Tuning a nanobody against a STAS/SEC14 domain protein from Plesiocystis pacifica

This site on the STAS/SEC14 domain-containing protein from Plesiocystis pacifica mixes aliphatic helix side chains with several carboxylates and exposed loop backbone. A binder has to cover the greasy parts without stripping water from polar groups and leaving them unpaired.

Target sequence: MKHSMQWHDDLLVVAVEGLVKPEEARSLGLQMIEMLSDVRPRLVLLDYTRMTVALSLETRRATREVAEGLTWDRAAIYGITNINRMVLRVLVTLLGMANNTQFFATEAEARAWLQAHHA

Starting nanobody (VHH): DVQLQASGGGSVQAGGSLRLSCVASQNVSSFLLLGWYRQVPGSQRERVALIYRDLILYAGSVEGRFTISRDNAKNSIYLQMNNLKPEDSAVYYCRAQRKTSYWGQGTQVTVSS

Numbering runs sequentially along each chain, with no antibody scheme. The structures and binding effects all come from a prediction model, so treat them as plausible estimates rather than measurements. Each design mutates the current lead, which at first is the starting nanobody.

1. R53L, in CDR2, has a strongly negative predicted effect. The arginine forms a salt bridge with target E68, which leucine cannot make, and the model no longer places the nanobody reliably. That charge pair seems to help anchor this version of the loop.

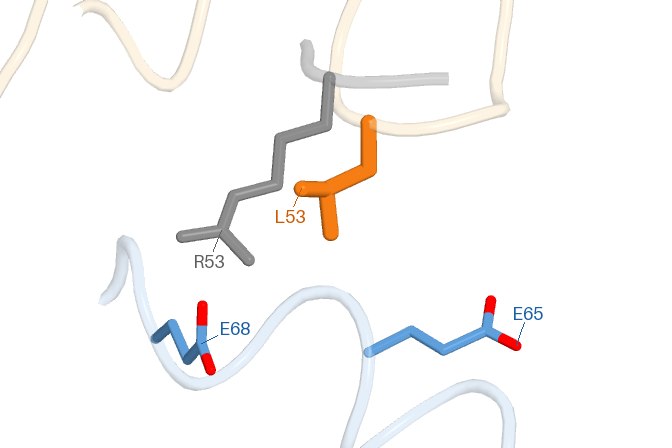
R53L beside target E65 and E68, with the old side chain gray, the new one orange and target residues blue. Only one of the repeated predictions is pictured each time, with dashes for its possible hydrogen bonds; a bond that most other predictions lack is treated as absent in the text.

2. L33N, in CDR1, lowers predicted affinity. The leucine rests against target E34, while the asparagine variant has no dependable docking to inspect. A glutamate has a nonpolar stem as well as a charged tip, and leucine probably suits that stem better than an amide does.

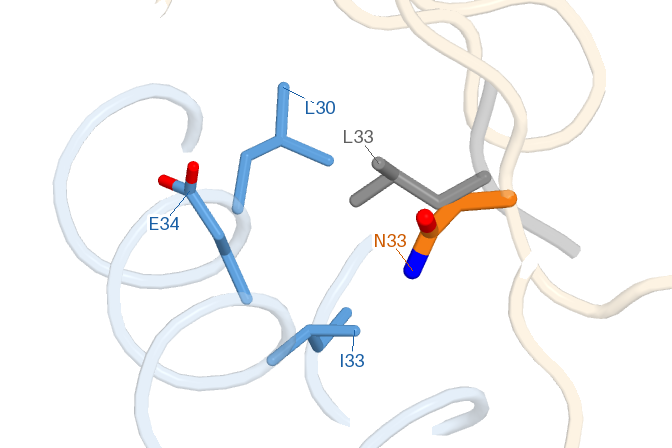
L33N with target L30, I33 and E34.

3. L32H leaves predicted binding about where it was, so the current lead stays. The CDR1 leucine lies against target G69, whereas histidine finds no lasting partner. Elsewhere, binder L55 gains contact with target L30 and binder L57 with target S27, while binder Y52 loses target V66. These shifts may cancel out.

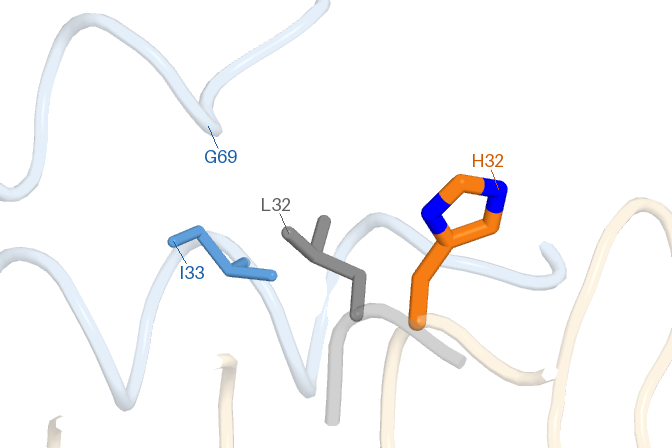
L32H near target I33 and G69.

4. Y52D makes the nanobody far less likely to bind, by the model. This CDR2 tyrosine covers target L30, I33 and V66 and hydrogen bonds to the backbone of target V66 and G69. With aspartate, no convincing complex emerges. A short, negative side chain is presumably a poor match for a hydrophobic patch bordered by acids.

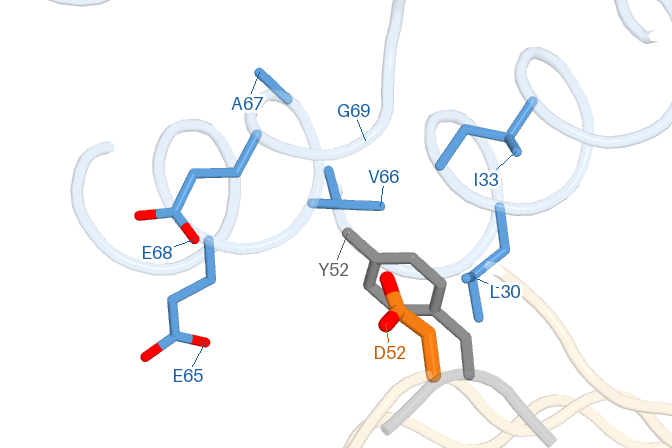
Y52D among target L30, I33, V66 and G69.

5. Y52L is also predicted to diminish binding sharply, leaving the docking uncertain. Leucine is hydrophobic enough for the patch, but its side chain cannot replace the tyrosine's hydrogen bonds to the target backbone. The position may need reach and a polar tip as well as nonpolar surface.

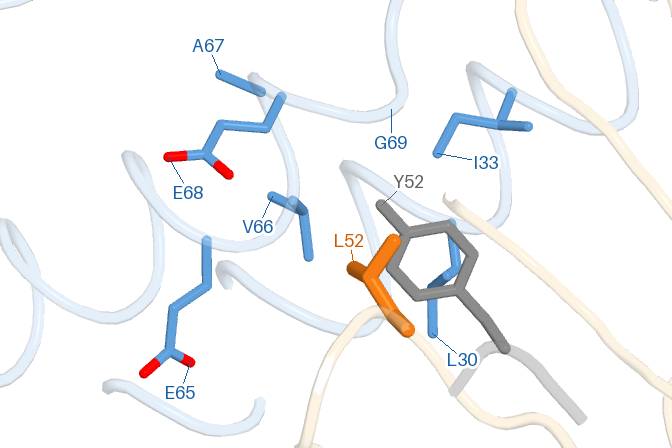
Y52L facing target L30, I33 and the stretch from E65 to G69.

6. L50D, in CDR2, gives much lower predicted affinity. The leucine sits against target E34, and the mutant has no reliable placement. Repulsion is a likely cause, since aspartate would put a second carboxylate beside one already held by binder Y37, R47 and R95.

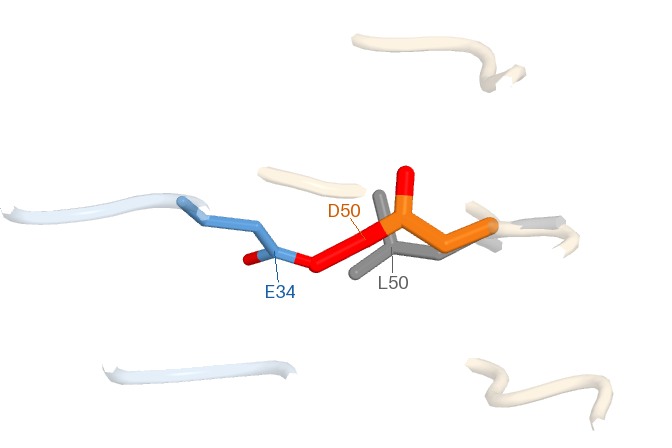
L50D next to target E34.

7. L50R has a strongly negative predicted effect too. On paper arginine could pair with target E34, yet the model fails to settle on a complex. With both charges faring badly, the inference is that this spot needs compact nonpolar packing, especially as two binder arginines already serve that glutamate.

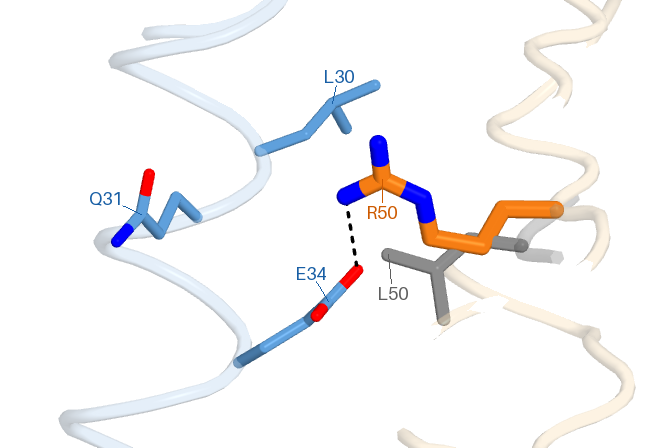
L50R with target L30, Q31 and E34.

8. K99R, in CDR3, leaves predicted affinity essentially unchanged and is not kept. The lysine only grazes target S37 and R42. Arginine ends up in the vicinity of target R40, a like charge, so the swap offers no obvious benefit.

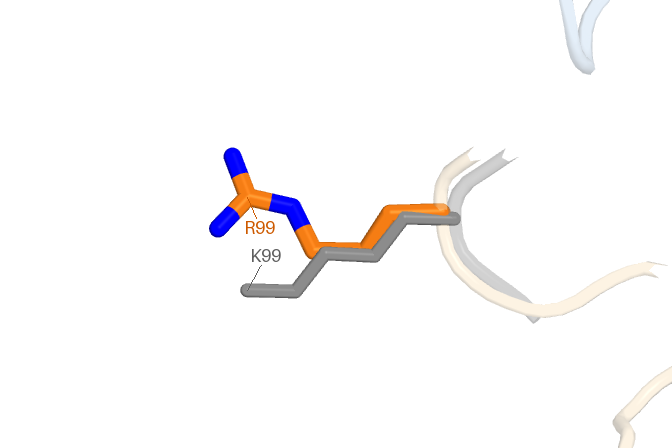
K99R, with no target residue close enough to draw.

9. L55I is predicted to boost binding and becomes the current lead. The CDR2 leucine touches target R26, and isoleucine keeps that contact while adding target E65. The two side chains are isomers, so the gain probably comes from shape: branching closer to the backbone may fit better between these helical residues.

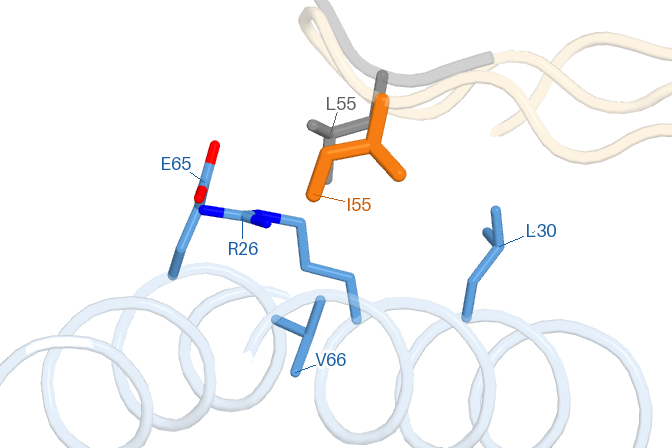
L55I among target R26, L30, E65 and V66.

10. L50R, now on the lead carrying I55, is again far less likely to bind, by the model. Here the leucine contacts both target L30 and E34, and replacing it leaves no trustworthy docking. The change at binder position 55 apparently does nothing to accommodate a long, charged side chain here.

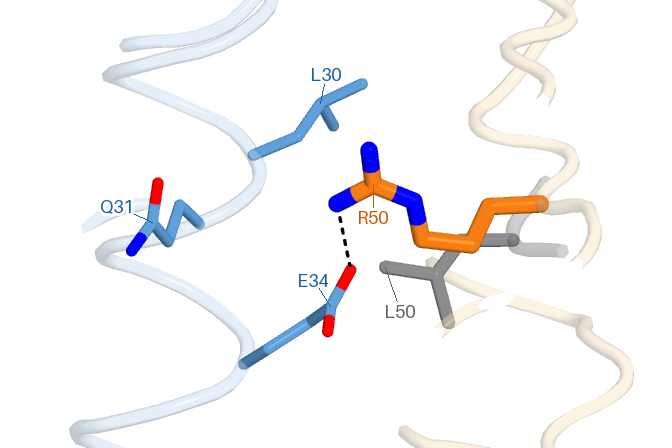
L50R in the I55 background, with target L30, Q31 and E34.

11. R53T lowers predicted affinity a great deal. In the current lead, the arginine pairs with target E68 and hydrogen bonds to the backbone of target E65. Threonine is uncharged and probably too short for either role, and the model loses confidence in the complex, as it does with leucine.

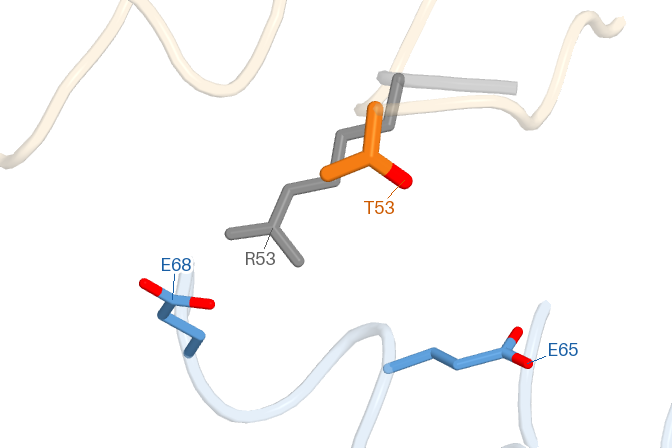
R53T beside target E65 and E68.

12. S101A, in CDR3, has a positive predicted effect and joins L55I in the current lead. Serine hydrogen bonds to target D38 through both side chain and backbone, and alanine keeps only the backbone bond. Binder Y52 gains contact with target E65, but binder L57 loses target L30, and binder R95 loses its salt bridges to target E34 and D38. These contacts do not readily explain the improvement.

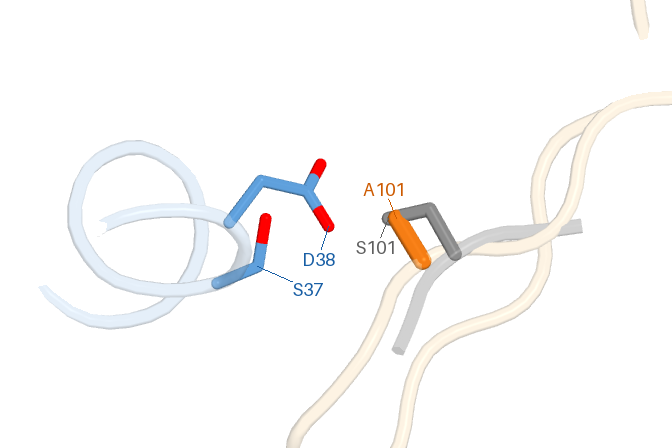
S101A with target S37 and D38.

13. Q97S is predicted to diminish binding. The CDR3 glutamine hydrogen bonds to the backbone of target I33 and lies against target I33 and S37, whereas serine merely brushes S37. Both are polar, so the missing ingredient is most likely length.

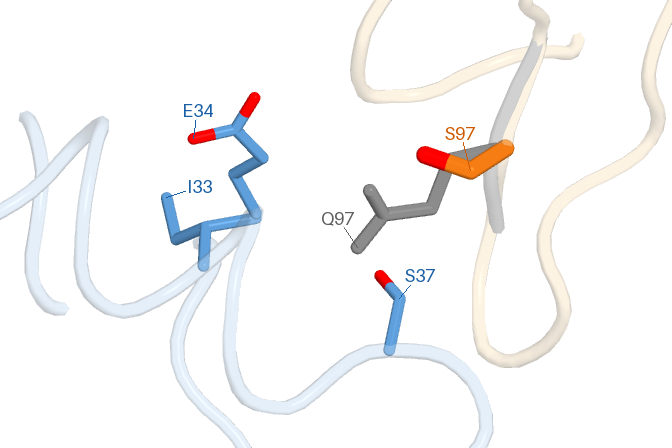
Q97S near target I33, E34 and S37.

14. Y52K gives much higher predicted affinity and is carried into the current lead. Lysine keeps the tyrosine's packing against target L30, I33 and V66, and trades its contacts with target E65 and G69 for a hydrogen bond to the backbone of target E68. Binder L33, L50 and I55 also pick up target I33, L30 and V66, respectively. Plausibly the methylene chain covers the hydrophobic patch while the amine reaches its acidic rim, a combination neither aspartate nor leucine offers. Losing the ring may also let the neighbours settle closer.

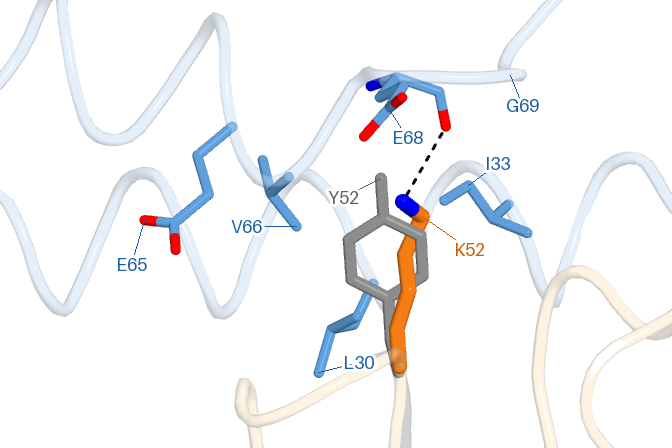
Y52K among target L30, I33, V66 and E68.

15. K99V is about neutral for predicted binding, and the current lead is retained. Either residue makes a backbone-to-backbone hydrogen bond with target D38, which may be why the side chain matters little. An added hydrogen bond from binder T100 to target D38 brings no clear advantage.

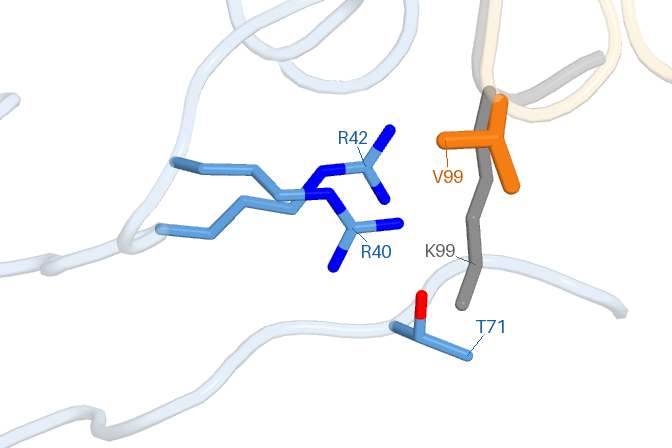
K99V with target R40, R42 and T71.

16. L33F makes binding much less likely, by the model. The leucine fits against target I33 and E34, and the phenylalanine variant cannot be placed with confidence. The ring may be too bulky. Together with the asparagine result, this suggests that both size and nonpolar character count here.

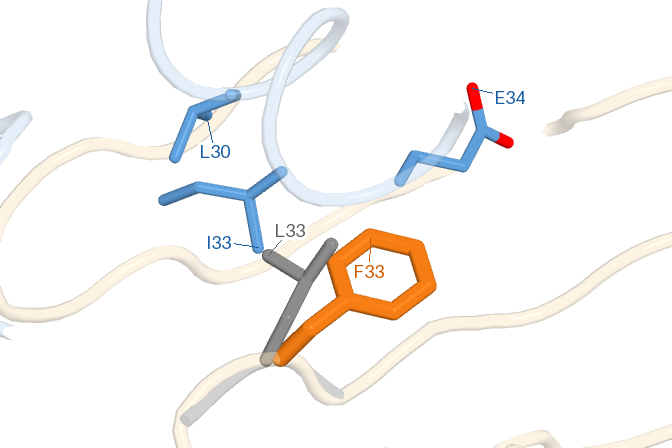
L33F laid onto the current lead's pose, with target L30, I33 and E34.

17. R53Q makes little difference to predicted affinity and is not adopted. The salt bridge to target E68 disappears, and glutamine only skims target E65 and E68. Either glutamine is an unusually acceptable substitute, or the current lead depends less on that bridge than earlier ones.

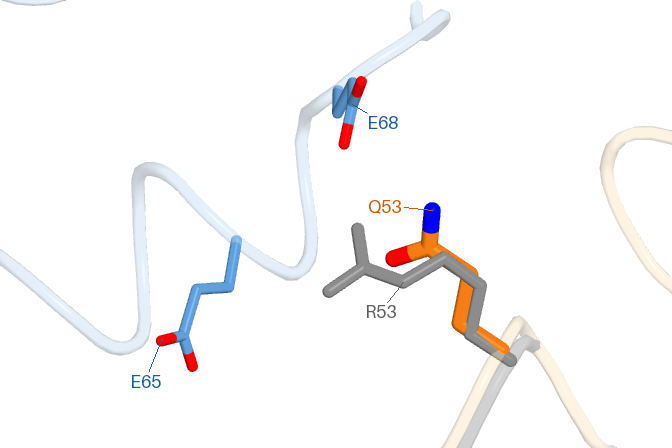
R53Q near target E65 and E68.

18. R53T, repeated on the current lead, has no appreciable predicted effect, so arginine stays. Threonine gives up the bridge to target E68 and holds no steady contact, yet the heavy penalty of design 11 is gone. The backgrounds differ by S101A+Y52K. Binder K52 may now secure the region around target E68, although this comparison does not separate the two mutations.

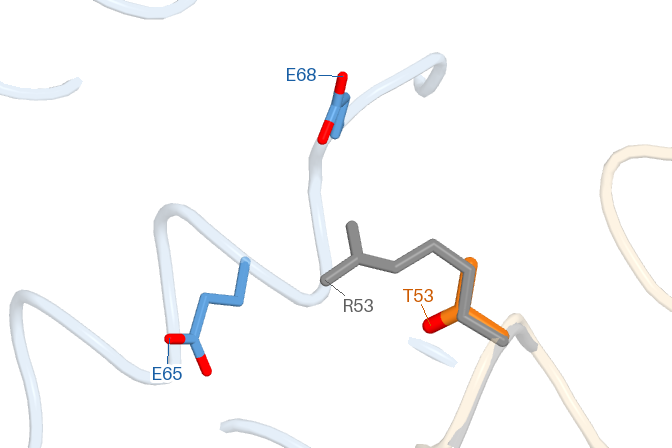
R53T in the background carrying K52 and A101, with target E65 and E68.

The best design overall is Y52K+L55I+S101A, with much higher predicted affinity than the starting nanobody and a confidently modelled interface.

Final sequence: DVQLQASGGGSVQAGGSLRLSCVASQNVSSFLLLGWYRQVPGSQRERVALIKRDIILYAGSVEGRFTISRDNAKNSIYLQMNNLKPEDSAVYYCRAQRKTAYWGQGTQVTVSS

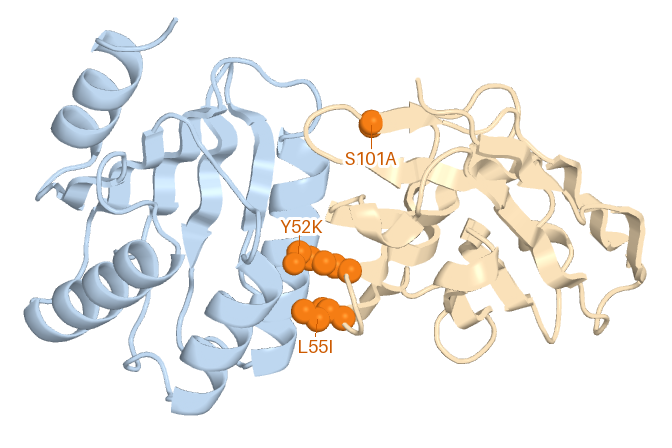
The final complex, with the target pale blue, the binder pale orange and the side chains that differ from the start as orange spheres.

Against this target, the predictions favor aliphatic cover for the patch formed by target L30, I33 and V66. Binder position 52 does best with lysine, which has a long nonpolar stem and a positive, hydrogen-bonding tip, and position 55 prefers isoleucine to leucine. Leucines at binder 33 and 50 flank target E34, while framework Y37 and R47 satisfy its carboxylate in the model, though those two are untested by mutation.

In CDR3, the predictions favor the reach of glutamine at 97 toward the backbone of target I33, and alanine over serine at 101. Target D38 is held largely through the backbone of binder 99 and 101, and the side chain at 99 tolerates the swaps tried, as does CDR1 position 32. Binder R53 pairs with target E68 and looks important in the earlier leads, but becomes replaceable in the final background.

The changes to avoid, by the model, are either charge at binder 50, aspartate or leucine at 52, a small amide or bulky ring at 33, and a shorter side chain at 97.